# Changing a minibinder against a bacterial target

The target is the bacterial protein known as dinitrogenase iron-molybdenum cofactor, possibly just one domain of it.

Target sequence: MKIAIPTEQGQLYGHFGHCPQVTLFTLNGLDVVEVELLDAPPHKPGVLPTWLRDKGATVVIAGSMGQHALALLAKFGIRTIVGAPKATPAELVDAYLAGTLLEGENDCHHDHHHHDHEHHCESER

Starting binder sequence: QNAEIRAFRRMERRFARLLPDSGDFRRFRRLFRAFKRGRLSEREFRELQAVATLLEFKYRRRRKRRRAAQ

A model of the two together, with the target as the first chain:
């Protein structure tokens, strides 16, 4: 099993389609046997979900995610947790394995209009 | 020293206490020494961050077991 977490500076990056890095956990049962920190591929439609499939990801833990990315991950059989809290990758995986990681709202459209103009939830990601 | 060196040094102290003899901890220490000397490539820095994440996960599990045994 491989769990992928969009990452920036050791924390969950809130917008799946724009993450600069991905932290990839390889598990054997409940044990983590390897962690990789990888540069994300170019931010183009369909690229990140396909790249995660090719890396062997079976679970994605994310903050917000666009509808196109959600549809592709579902097509690939990759389980997706959205609305995860901002936390370190180790905390998120620990909570996932313990069954205590709660899914939240996939709030792609609303919070990004607080005059920050820093986030977009677009199908192109 | 910058904020990243301070953060890794705090991690090193925690890992040394609960995970001192692991091969992953030895790899962390080698990479961290090179980082402090300014001798890591971008790839090697990502390896330092990755092994720190792995050790943080193992540290969290060791700490839970220790608390449960008390």
């Amino acid at each position: 099993m491989k769990i992928a977490i969009p990452t920036e500076q050791g924390q969950l990056y809130g917008h799946f389609g724009h993450c600069p890095q991905v932290t990839l956990f390889t598990l054997n049962g409940l044990d983590v046997v390897e962690v990789e920190l990888l540069d994300a591929p170019p931010h183009k439609p369909g690229v990140l979900p396909t790249w995660l499939r090719d890396k062997g990801a079976t679970v994605v833990i994310a903050g917000s995610m666009g509808q196109h990315a959600l549809a592709l991950l579902a097509k690939f059989g990759i389980r997706t947790i959205v609305g995860a809290p901002k936390a370190t990758p180790a905390e998120l995986v620990d909570a996932y394995l313990a069954g205590t990681l709660l899914e939240g709202e996939n709030d792609c459209h609303h919070d990004h209009h607080h005059h920050d103009h820093e986030h977009h939830c677009e199908s192109e990601r | 020293q910058n904020a990243e060196i301070r953060a890794f040094r705090r991690m090193e102290r925690r890992f040394a206490r609960l995970l001192p003899d692991s091969g992953d901890f030895r790899r962390f220490r080698r990479l961290f020494r090179a980082f402090k000397r300014g001798r890591l490539s971008e790839r090697e820095f990502r390896e330092l961050q990755a092994v720190a994440t792995l050790l943080e996960f193992k540290y969290r599990r060791r700490r839970k077991r220790r608390r449960a045994a008390q």

Every structure and every verdict on binding here comes from computation, not measurement.

Design 1. The binder takes arginine in place of Glu42 and alanine in place of Arg65, both in its third helix and without steady target contacts. This form is predicted to grip the target more tightly and becomes the parent. Arg42 forms a salt bridge with target Asp39, while Ala65 makes no lasting contact. Reversing the charge near an aspartate probably helps, though neither change is tested alone.

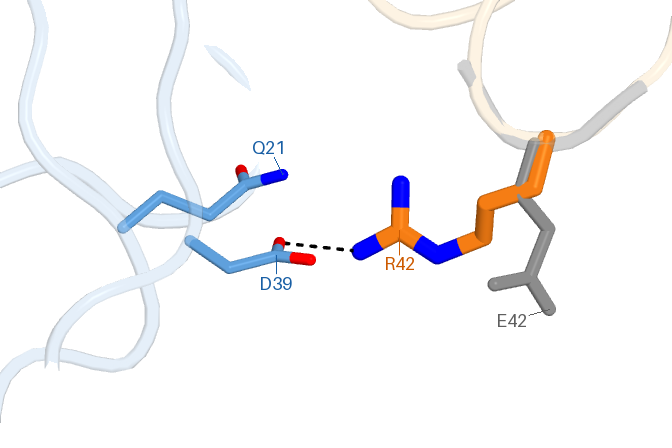
Arginine in place of Glu42 near target Gln21 and Asp39, with the old side chain gray, the new one orange and target residues blue. Dashes in these pictures mark polar contacts in a single prediction; the text follows the consensus of the predictions, so the two can differ.

Design 2. Glutamate goes in place of Gln49, which rests on target Leu37, and isoleucine in place of Leu54, which lies against target Val32 and Val35. The prediction flags a large affinity loss, so the parent stays. Both positions keep their partners, but Arg42 loses its salt bridge. Added negative charge near an acidic target, or isoleucine's branching close to the backbone, may unsettle the helix's fit.

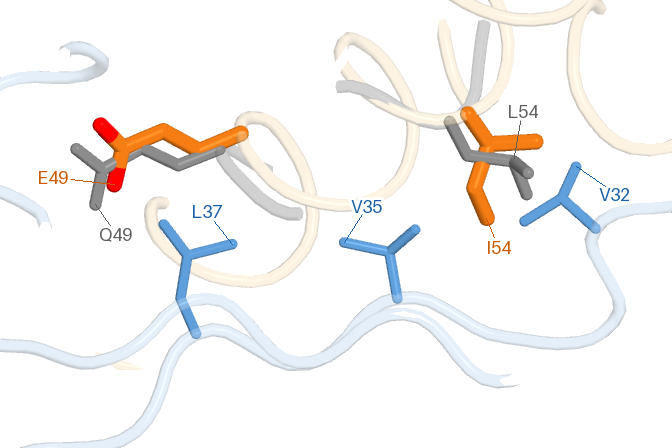
Isoleucine in place of Leu54 and glutamate in place of Gln49, with target Val32, Val35 and Leu37.

Design 3. Alanine in place of Arg42, the partner of target Asp39, comes with tyrosine in place of Glu56, which hydrogen-bonds to target Thr88 and touches Ala90, near Glu91. This variant should, by prediction, bind far less tightly than the parent. Tyr56 keeps Ala90 and bonds to target Asp94, but the Thr88 bond and Arg42's salt bridge are gone. Either loss could matter.

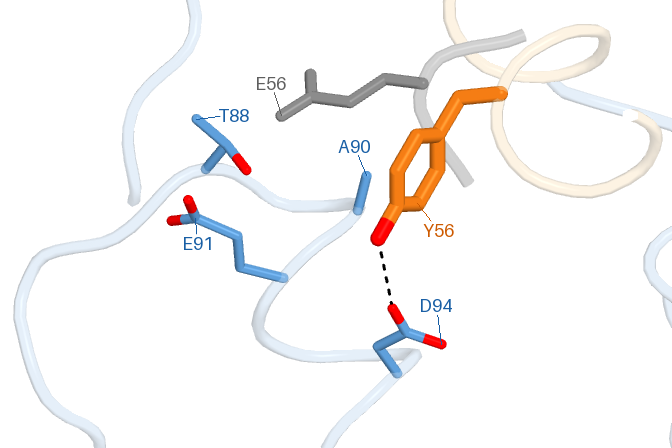
Tyrosine in place of Glu56, with target Thr88, Ala90, Glu91 and Asp94.

Design 4. The binder takes arginine in place of Lys58, leucine in place of Arg60 and arginine in place of Lys64. Lys58 grazes target Val32, Arg60 touches target Glu91, and both Arg60 and Lys64 pair with target Asp94. These changes are predicted to leave the binder better able to bind, making this the parent. Arg58 settles against Val32, Leu60 covers Ala90, Glu91 and Asp94, and Arg64 keeps its salt bridge while reaching target Ala98. Binder Phe57 also gains target Phe25 and Leu27. Closer packing probably contributes, but the credit is shared.

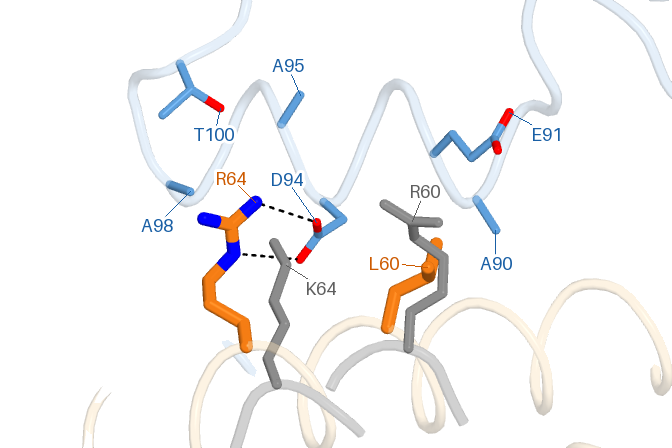
Leucine in place of Arg60 and arginine in place of Lys64, with target Ala90, Glu91, Asp94 and Ala98.

Design 5. Isoleucine goes in place of Arg46, which pairs with target Asp39, and alanine in place of Arg61, which touches target Leu30 and pairs with Asp94. This form is modelled to grip about as tightly, and the parent stays. Ile46 leans on target Leu37, while Ala61 only brushes Asp94. The lost salt bridges may be dispensable because binder Arg42 and Arg64 still serve the same aspartates.

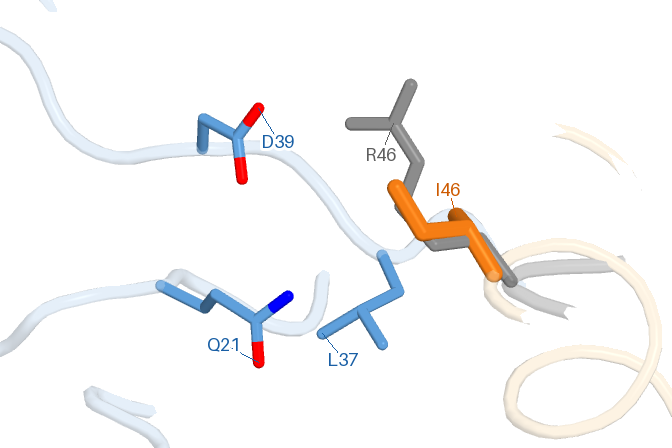
Isoleucine in place of Arg46, with target Gln21, Leu37 and Asp39.

Design 6. Tyrosine in place of Phe57 comes with lysine in place of Arg64. Phe57 sits among target Phe25, Leu27, Val32, Val93, Asp94 and Leu97, while Arg64 engages Asp94 and Ala98. The prediction flags little change in affinity, so neither is kept. Tyr57 retains the ring's contacts and hydrogen-bonds to the backbone of target Leu30. Lys64 keeps the salt bridge but loses Ala98. Preserving the ring and the charge seems sufficient.

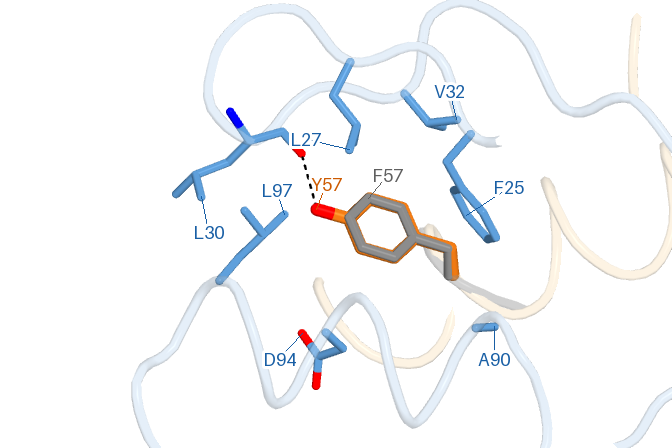
Tyrosine in place of Phe57, with target Phe25, Leu27, Leu30, Val32 and Leu97.

Design 7. The binder takes alanine in place of Gln49, beside target Leu37, and isoleucine in place of Glu56, beside target Thr88 and Ala90. This variant is expected to bind less tightly than the parent. Ala49 hardly reaches Leu37, and Ile56 keeps only Ala90. Losing that packing and the Thr88 hydrogen bond may outweigh any relief from removing a negative charge near target Glu91.

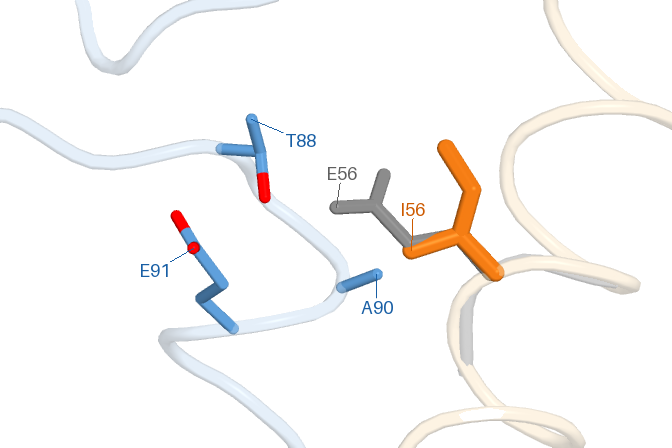
Isoleucine in place of Glu56, with target Thr88, Ala90 and Glu91.

Design 8. Valine goes in place of both Leu60, which covers target Ala90, Glu91 and Asp94, and Arg61, which meets target Leu30 and Asp94. The pair is predicted to leave the binder less able to bind. Val60 holds only Asp94, and Val61 scarcely touches it. Since design 5 tolerates losing Arg61, the shorter reach at 60 is a likely cause, though valine also suits helices poorly.

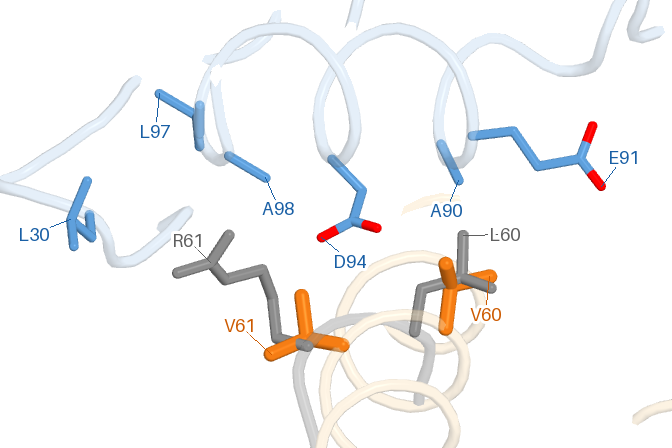
Valine in place of Leu60 and Arg61, with target Leu30, Ala90, Glu91 and Asp94.

Design 9. Phenylalanine in place of Arg58, which lies on target Val32, comes with alanine in place of Leu60, which spans target Ala90, Glu91 and Asp94. This form is computed to grip less tightly. Phe58 only skims Val32, Ala60 keeps just Asp94, and binder Glu56 loses target Thr88 and Ala90. Again, a small residue at 60 seems to leave the target's helix poorly covered.

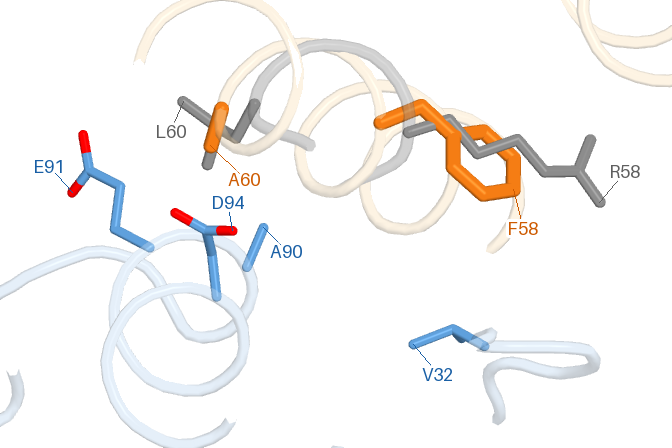
Alanine in place of Leu60 and phenylalanine in place of Arg58, with target Val32, Ala90, Glu91 and Asp94.

Design 10. The binder takes isoleucine in place of Phe57, the ring in the target's hydrophobic pocket, and glutamate in place of Arg61, a partner of target Leu30 and Asp94. The prediction flags a possible affinity loss. Ile57 gains target Ala90 but misses Phe25, Leu27 and Leu97, so it probably underfills the pocket. Glu61 makes little contact and may be repelled by Asp94.

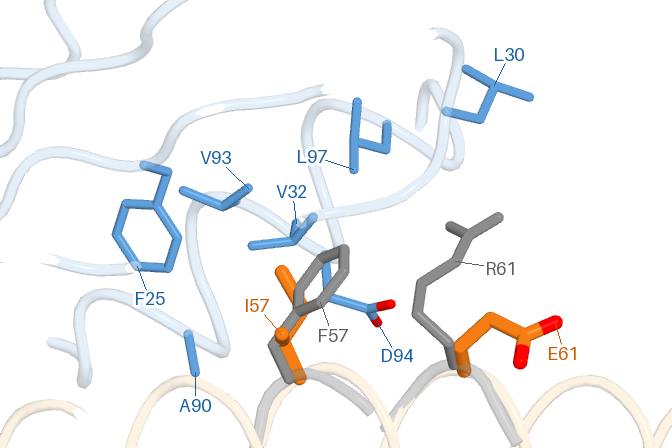
Isoleucine in place of Phe57 and glutamate in place of Arg61, with target Phe25, Leu30, Ala90, Asp94 and Leu97.

Design 11. Methionine goes in place of Arg42, serine in place of Arg46 and lysine in place of Arg58. The first two arginines pair with target Asp39, and the third rests on target Val32. This variant should, in the model, bind less tightly than the parent. Met42 finds no steady partner, while Ser46 and Lys58 merely graze target Leu37 and Val32, respectively. Leaving Asp39 unpaired, which design 5 avoids, plausibly contributes.

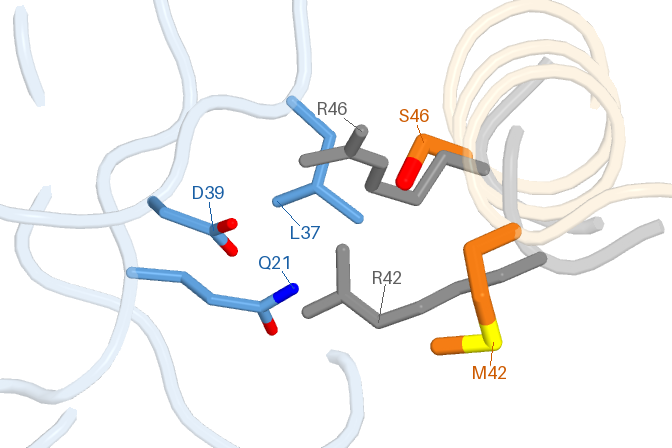
Serine in place of Arg46 and methionine in place of Arg42, with target Gln21, Leu37 and Asp39.

Design 12. Valine in place of Thr53, which touches target Phe25 and Val35, comes with tyrosine in place of the pocket residue Phe57. These changes are predicted to leave the binder about as able to bind, and the parent stays. Val53, shaped much like threonine, keeps the same neighbours, suggesting the hydroxyl is unnecessary. Tyr57 again bonds to the backbone of target Leu30 without evident benefit.

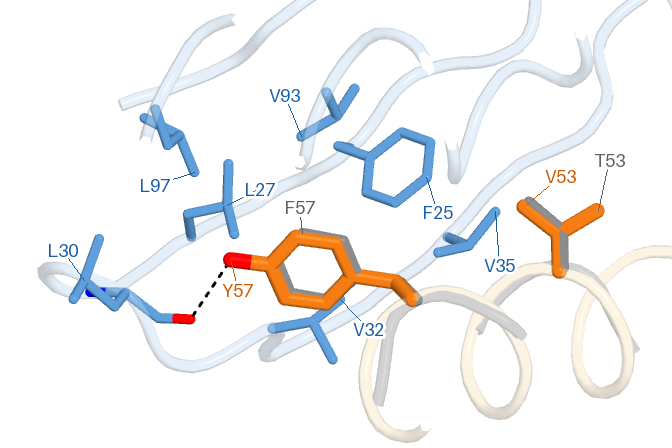
Tyrosine in place of Phe57 and valine in place of Thr53, with target Phe25, Leu30, Val32 and Val35.

Design 13. The binder takes tyrosine in place of Glu56, asparagine in place of Phe57 and phenylalanine in place of Leu60. The old residues span target Thr88, the pocket and the helix around Ala90. This form is predicted to grip far less tightly. The model cannot place it reliably, so its contacts are unknown. A small polar residue in the hydrophobic pocket is a likely problem, although Tyr56 also features in the large loss of design 3.

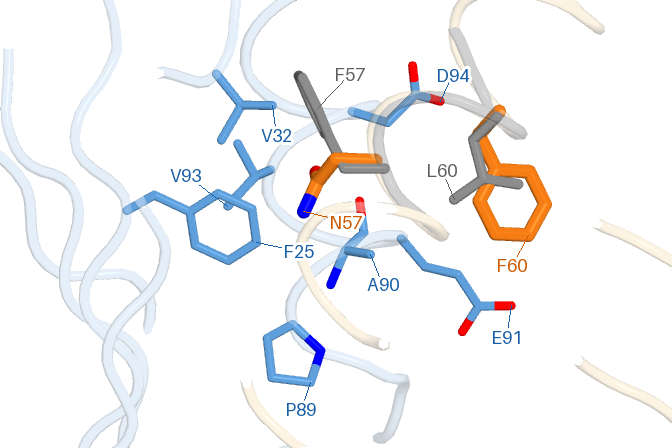
Asparagine in place of Phe57 and phenylalanine in place of Leu60, overlaid on the parent's pose, with target Phe25, Val32, Ala90, Val93 and Asp94.

Design 14. Lysine goes in place of Ala50, methionine in place of Leu54 and glutamine in place of Leu60. Ala50 touches target Val35, Leu54 touches target Val32, Glu34 and Val35, and Leu60 covers the helix around Ala90. The prediction flags a drop in affinity. Lys50 keeps Val35, Met54 loses Glu34, and Gln60 loses Ala90. Poorer hydrophobic coverage may be responsible, but these modest shifts identify no single cause.

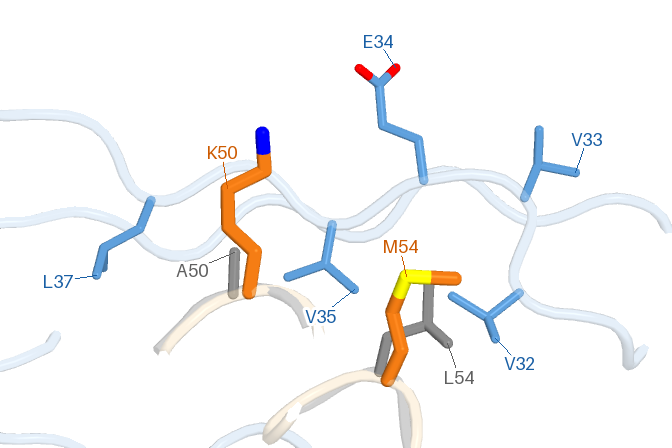
Methionine in place of Leu54 and lysine in place of Ala50, with target Val32, Glu34 and Val35.

Design 15. Asparagine in place of Leu54, on target Val32, Glu34 and Val35, comes with glutamine in place of Phe57, in the adjoining pocket. This variant is expected to bind far less tightly than the parent, and no trustworthy arrangement of the complex emerges. Amides would give up hydrogen bonds to water on entering this largely nonpolar patch, which probably explains the loss.

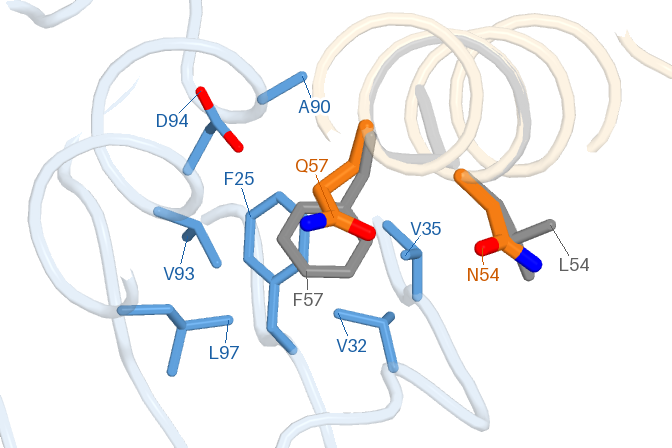
Glutamine in place of Phe57 and asparagine in place of Leu54, with target Phe25, Val32, Val35, Val93 and Leu97.

Design 16. The binder takes histidine in place of Arg46, a partner of target Asp39, and isoleucine in place of Leu54, on target Val32, Glu34 and Val35. The pair is predicted to leave it less able to bind. His46 trades the salt bridge for a hydrogen bond to target Gln21 and contact with Leu37, while Ile54 loses Glu34. With Arg46 replaceable in design 5 and Ile54 present in design 2, suspicion falls on isoleucine's shape.

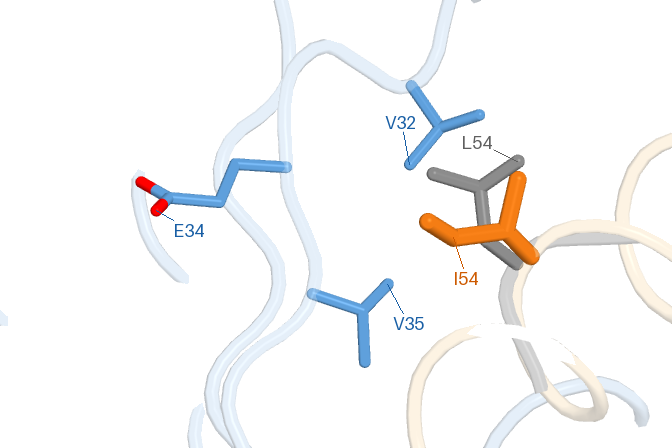
Isoleucine in place of Leu54, with target Val32, Glu34 and Val35.

The best overall is design 4, which carries Arg42, Arg58, Leu60, Arg64 and Ala65 and is predicted to bind far better than the starting binder, with a confidently modelled interface.

Final binder sequence: QNAEIRAFRRMERRFARLLPDSGDFRRFRRLFRAFKRGRLSRREFRELQAVATLLEFRYLRRRRARRAAQ

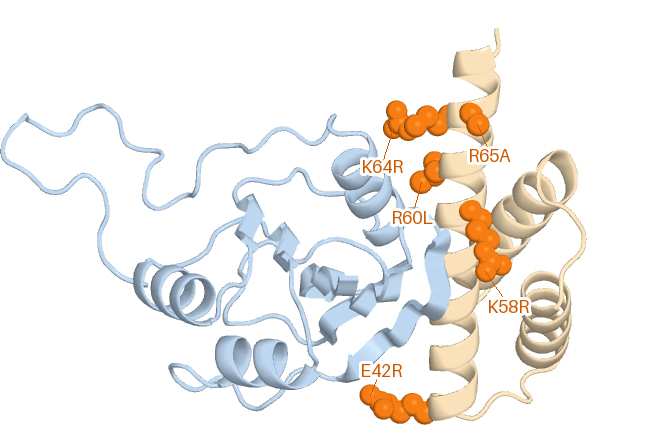
The final complex, with the target pale blue, the binder pale orange and side chains that differ from the start as orange spheres.

For this target, the predictions favor a binder helix with a hydrophobic centre and positive charge at either end. Position 57 wants phenylalanine or tyrosine in the pocket formed by target Phe25, Leu27, Val32, Val93 and Leu97. Leucine does best at 54, against the target's strand, and at 60, against its helix, while threonine or valine serves at 53. Target Asp39 appears to want an arginine partner, as at binder 42, and target Asp94 an arginine or lysine at 64. Gln49, Glu56 and Arg58 are worth keeping, whereas Arg46 and Arg61 look more replaceable.

Since the changes always come in groups, these preferences remain inferences. The predictions argue against amides at 54 or 57, isoleucine at either, small residues at 60, losing the hydrogen bond to target Thr88, and stripping the positive charge around target Asp39.